User: How does this nanobody sit on its target, a bacterial hemerythrin?

Target: MPLMVWNEKLSVGIAQFDEEHKQLVALVNQLFDAVQAGRSKEALGGILDSLVAYTKSHFTHEEEHFARLGYPDRDAHKAEHDALASQVLEVQRKYHAGATATLSMEVMNFLKNWLIKHIQGTDKKYGPFLKEKGVA

Starting nanobody: QLQLVESGGGLVQAGGSLRLSCTASGRTYNMGWFRQGPGKEREFVALIIWSLDKTYYADSVKGRFTISRDNAKNTLYLQMNSLKSEDTAVYYCAANSNPYGGPLNPDYWGKGTRVTVSS

Advisor: It lies against a helical face. Binder F44, I49, L52, Y56, P103 and L104 line the stretch from target A76 to S86, while binder Y100 reaches target F110. Binder K54, D59 and K62 form salt bridges with target D82, R74 and D75, respectively.

The structures and the effects of every edit are computed, not measured. Numbering is sequential along each chain, with no antibody scheme. Each mutant is made from the template, meaning the best nanobody so far.

User: What do Y56F, L104K and N105H do together?

Advisor: Predicted affinity falls. Y56F removes the hydroxyl that bonds to target D82, L104K puts a charge where leucine rests on target A76 and E80, and N105H alters a marginal contact. The mutant has no reliable pose, and no single edit can be blamed.

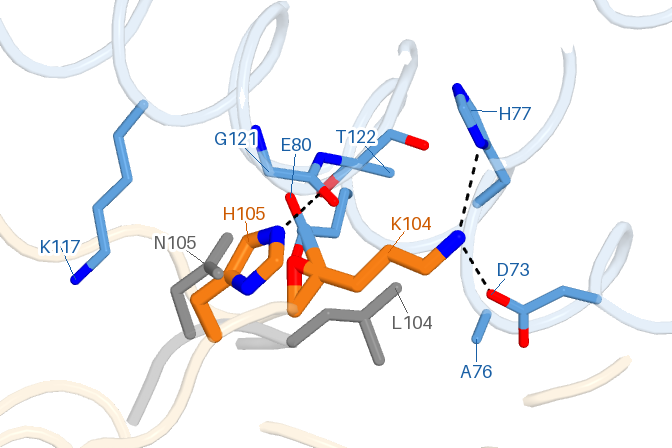
L104K and N105H near target A76, E80 and K117, with old side chains gray, new ones orange and target residues blue. Only one of the repeated predictions is pictured each time, with dashes for its possible hydrogen bonds; the text follows the consensus of the predictions, so the two can differ.

User: What about L104R alone?

Advisor: It is predicted to bind more weakly. Arginine might seem a partner for target E80, but no dependable pose emerges. Leucine's compact fit against target A76 and E80 may suit this spot better than a long, charged chain.

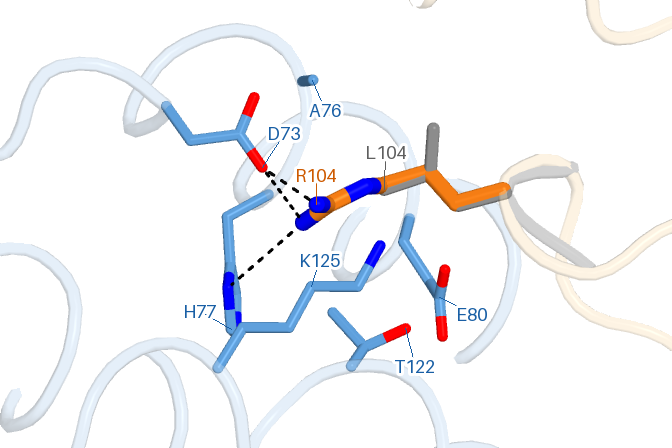
L104R beside target A76, H77 and E80.

User: And I49F?

Advisor: This edit is predicted to destabilize the complex. Binder I49 rests on the small target A83, where a phenyl ring may be too bulky, though the mutant's placement is uncertain.

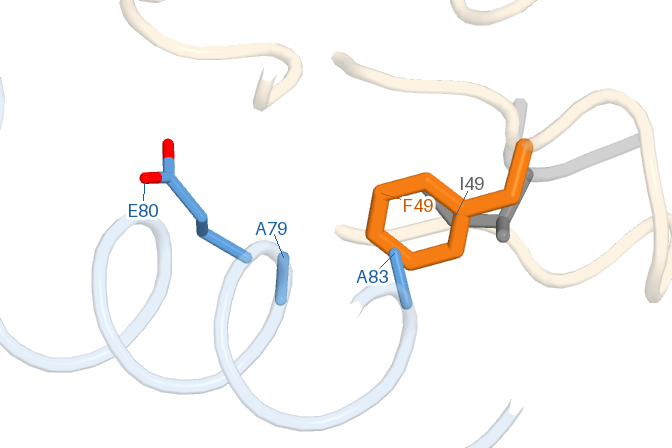
I49F with target A79, E80 and A83.

User: How does Y56K fare?

Advisor: Predicted affinity is lower. The tyrosine lies against target A79 and D82 and hydrogen-bonds to the latter. Lysine could in principle pair with that aspartate, but it lacks the ring's broad surface, and its contacts remain unresolved.

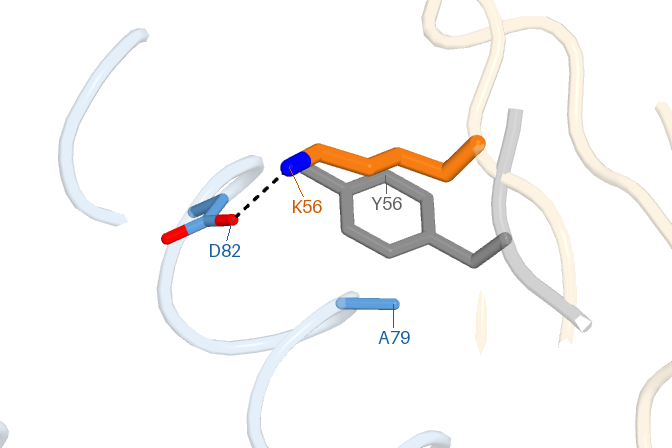
Y56K near target A79 and D82.

User: What happens with P103G?

Advisor: The mutant is predicted to bind more weakly, without a settled pose. Proline fits against target E80 and A83. Glycine removes that surface and probably loosens the binder's loop.

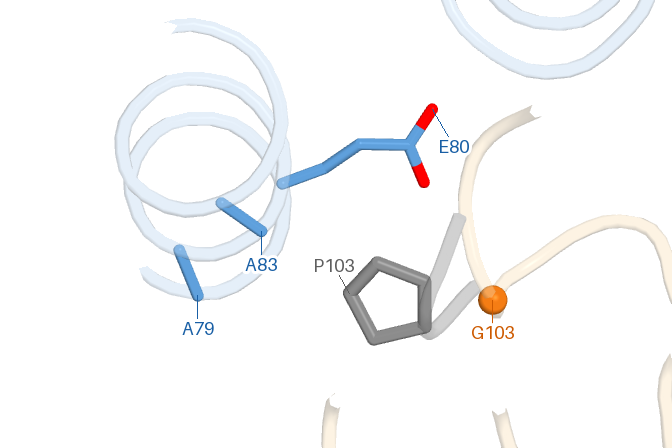
P103G beside target A79, E80 and A83.

User: And L104E?

Advisor: Predicted affinity falls. The edit puts a carboxylate where leucine touches target E80, so repulsion is plausible, although there is no trustworthy pose to show it.

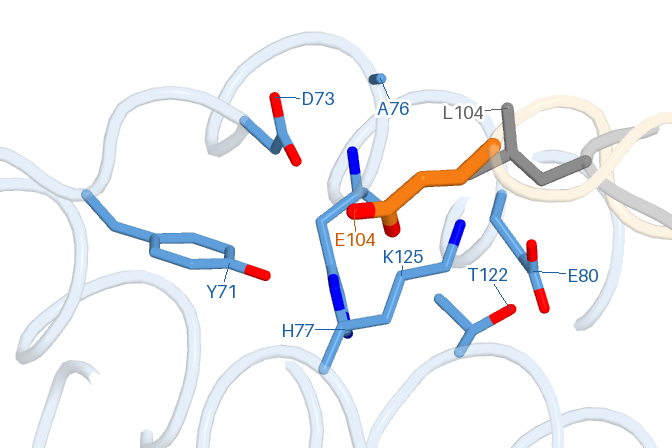
L104E with target D73, A76 and E80.

User: What does P103I do?

Advisor: It is predicted to destabilize the complex. Its new contacts are uncertain, but since isoleucine is also nonpolar, the fit against target E80 and A83 seems to depend on proline's shape or backbone constraint.

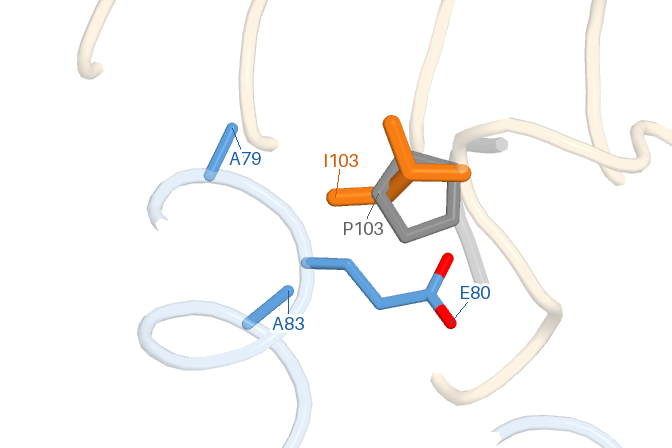
P103I laid onto the template's pose, near target A79, E80 and A83.

User: How about Y56N?

Advisor: Predicted affinity is lower, and the binder cannot be placed reliably. Asparagine can hydrogen-bond, but may be too short to reach target D82 while covering A79. As with lysine, losing the ring is a likely cost.

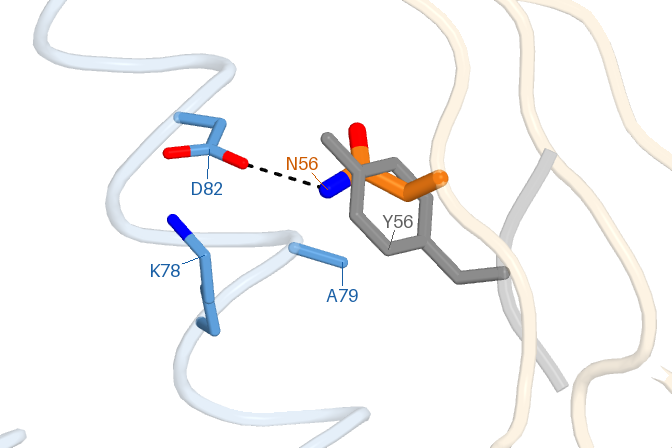
Y56N near target K78, A79 and D82.

User: What comes of I49R, S51N and N105Q?

Advisor: This mutant is predicted to bind more weakly. It replaces the isoleucine on target A83, the serine bonded to target S86 and a peripheral asparagine. Burying arginine could be costly, but the pose is unclear and the effects cannot be separated.

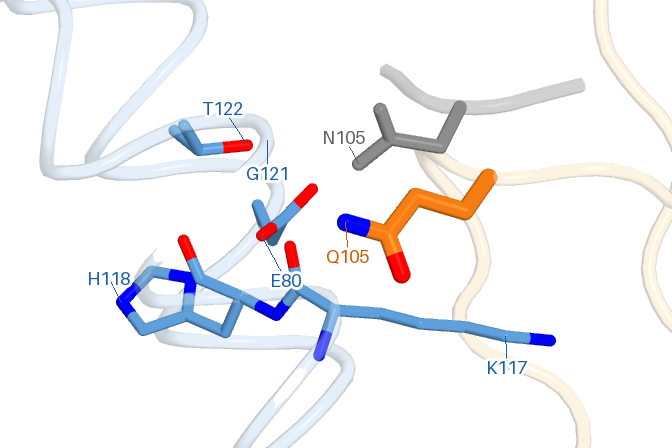
N105Q with target E80, K117 and T122.

User: And L52H, Y56R and G101S?

Advisor: Together they are predicted to destabilize the complex. In the template, binder L52 and Y56 both lean on target D82, while binder G101 grazes target Q87. Disturbed packing around D82 is one possible reason, though no credible pose confirms it.

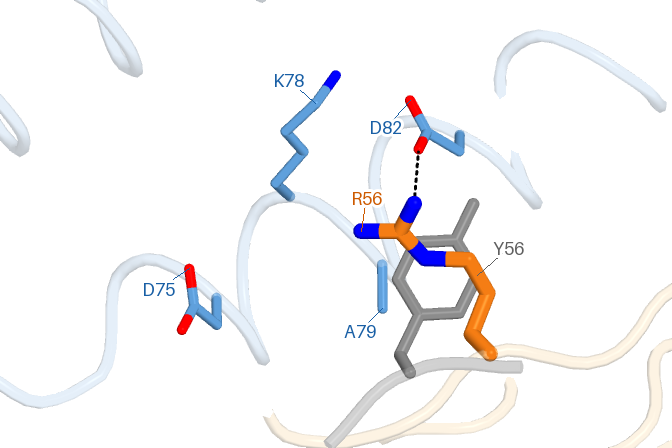
Y56R beside target D75, A79 and D82.

User: What does P99S do?

Advisor: Predicted affinity rises, and this mutant becomes the template. Serine keeps proline's backbone hydrogen bond to target Q87, so the gains lie elsewhere. Binder N105 now bonds to target E80 and touches G121, and binder D107 forms a salt bridge with target K117. A freer backbone may let the loop settle differently.

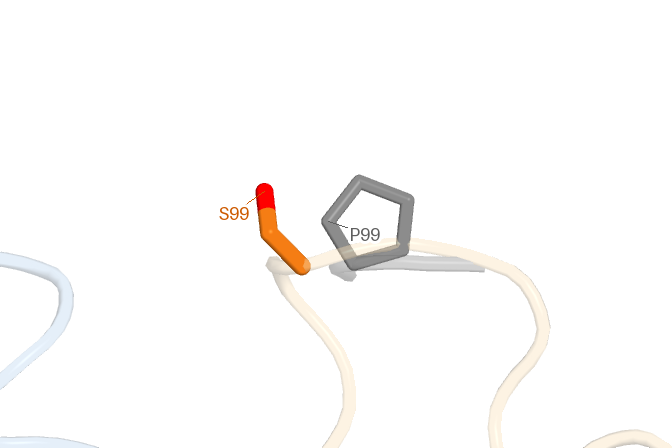
P99S, with no target residue close enough to be drawn.

User: How does G102L fare?

Advisor: Predicted affinity is about the same, so the template stays. Glycine only brushes target E80 and L84, whereas leucine packs against both and K117. Binder Y56 also gains contact with target K78, but binder N105 loses its hold on target E80, G121 and T122, perhaps cancelling the gains.

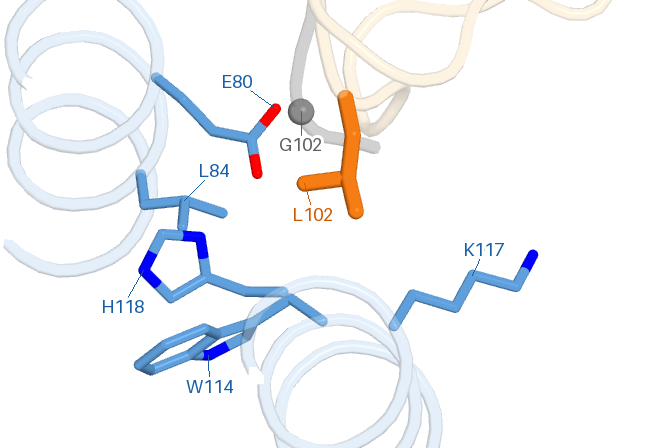
G102L among target E80, L84, W114 and K117.

User: And N105Q alone?

Advisor: Predicted affinity hardly moves, and the edit is not kept. Glutamine trades hydrogen bonds to target E80 and T122 for bonding to the backbone of target G121, while still resting on that residue. The exchange appears roughly even.

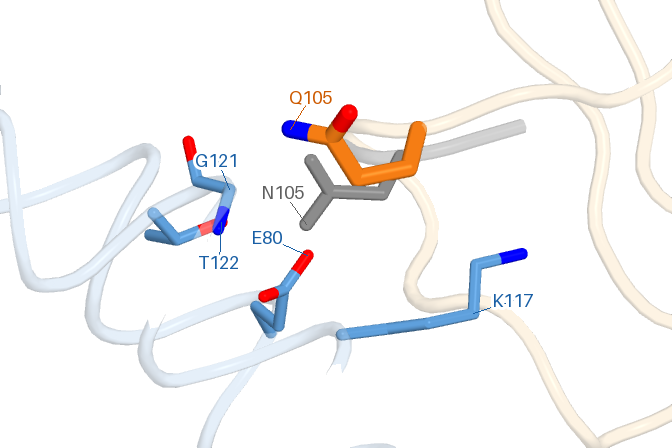
N105Q near target E80, G121 and T122.

User: What about S99P, Y100F and G102L together?

Advisor: This mutant is predicted to bind far more tightly and becomes the template. Binder Y100 touches target F110 and N113, whereas F100 nestles among target L84, Q87, F110 and L111. Binder L102 lies against target E80, W114, K117 and H118, where glycine offers almost no contact. The restored P99 only grazes target Q87, and binder N105 gives up its hydrogen bonds.

Dropping the hydroxyl plausibly lets the ring enter a largely nonpolar patch while leucine fills the space nearby. Since G102L alone changes little, the edits may cooperate, and the credit belongs to the set.

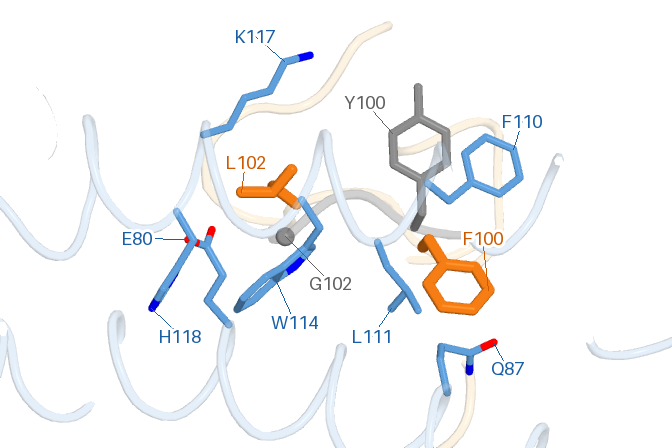
Y100F and G102L with target Q87, F110, L111, W114 and H118.

User: What does L104N do?

Advisor: Predicted affinity is essentially unchanged, and the template keeps leucine. Asparagine preserves the packing on target A76 and E80 and the backbone bond to E80, and adds hydrogen bonds to both. Modest size and neutrality may matter more here than hydrophobicity, although the charged replacements come from a different template.

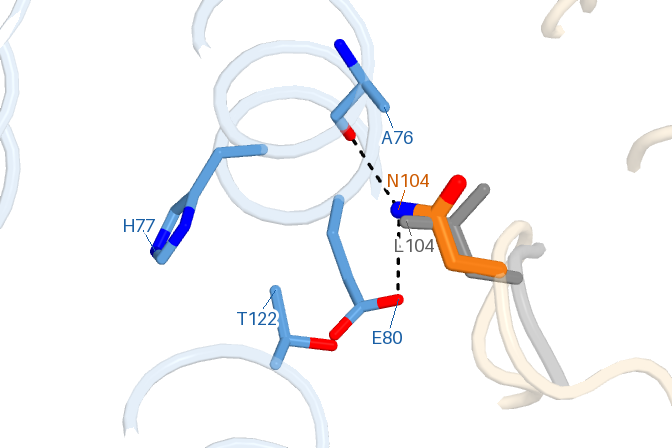
L104N beside target A76, H77 and E80.

User: And N30T?

Advisor: Predicted affinity holds about level, so the edit is not carried forward. Asparagine only skims target A83, and threonine makes no lasting contact. Elsewhere, added packing by binder L47, I49 and Y56 may offset the lost bond between binder S51 and target S86.

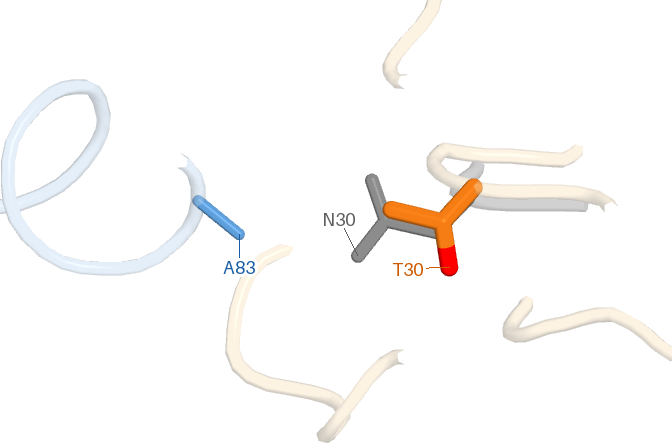
N30T near target A83.

User: How about N105D?

Advisor: It is predicted to bind more weakly. Both side chains make only glancing contact with target E80 and K117, so the contacts do not explain the result. A new negative charge near E80 is one possibility.

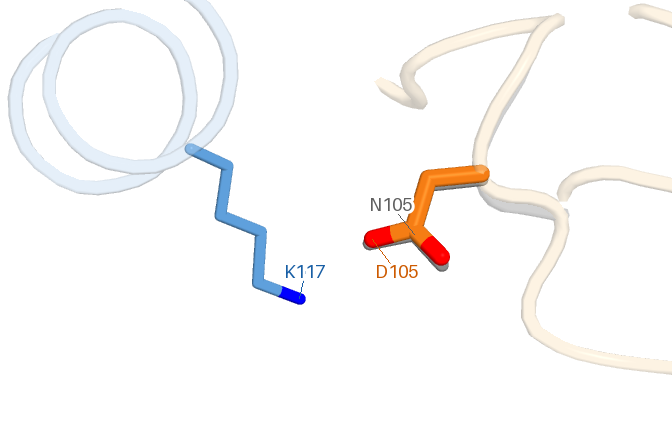
N105D near target K117.

User: What happens with N30T, W50L and F100Y?

Advisor: Predicted affinity falls. Binder Y100 keeps target Q87 and F110 but loses L84 and L111, binder L50 lacks tryptophan's contact with target Q87, and T30 has no steady partner. The links from binder S51 to target S86 and from binder K62 to target D75 also disappear. This fits a preference for phenylalanine at 100, but W50L could contribute too.

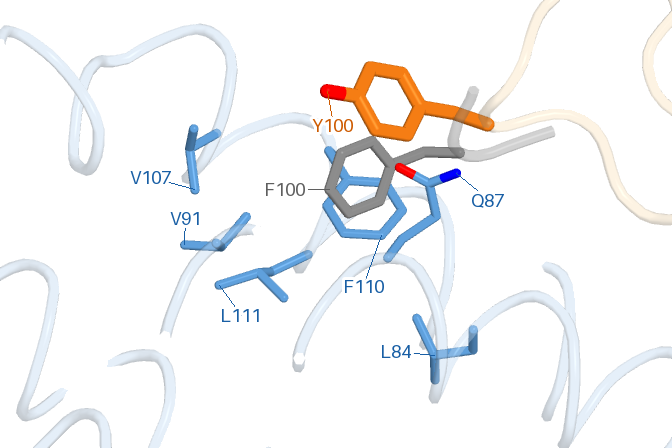
F100Y among target L84, Q87, F110 and L111.

User: Which design is best overall?

Advisor: The template carrying Y100F and G102L, with position 99 back to proline. Its predicted affinity is far higher than the starting nanobody's, and its interface is modelled with confidence.

Final nanobody: QLQLVESGGGLVQAGGSLRLSCTASGRTYNMGWFRQGPGKEREFVALIIWSLDKTYYADSVKGRFTISRDNAKNTLYLQMNSLKSEDTAVYYCAANSNPFGLPLNPDYWGKGTRVTVSS

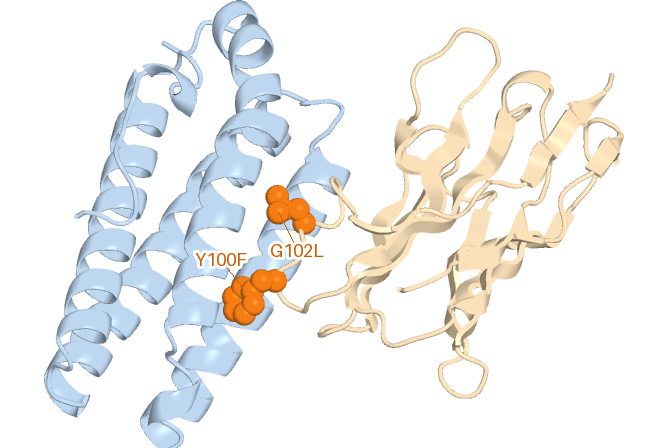
The whole final complex, with the target pale blue, the binder pale orange and the Y100F and G102L side chains as orange spheres.

User: So what does this target want from a binder?

Advisor: The predictions favor nonpolar side chains at binder 100 and 102 together: phenylalanine against target L84, F110 and L111, and leucine against target W114, K117 and H118. Along the helix from target A76 to A83, they favor keeping isoleucine at binder 49, tyrosine at 56, proline at 103 and a modest, uncharged residue such as leucine or asparagine at 104. Binder W50, S51 and L52 and the salt bridges from K54, D59 and K62 also line the modelled interface, though no mutant isolates them.

They disfavor charge at binder 104, aspartate at 105, a bulky ring at 49, and giving up the ring of Y56 or P103. Added contacts alone do not ensure higher predicted affinity, since a gain at one position can come with losses nearby.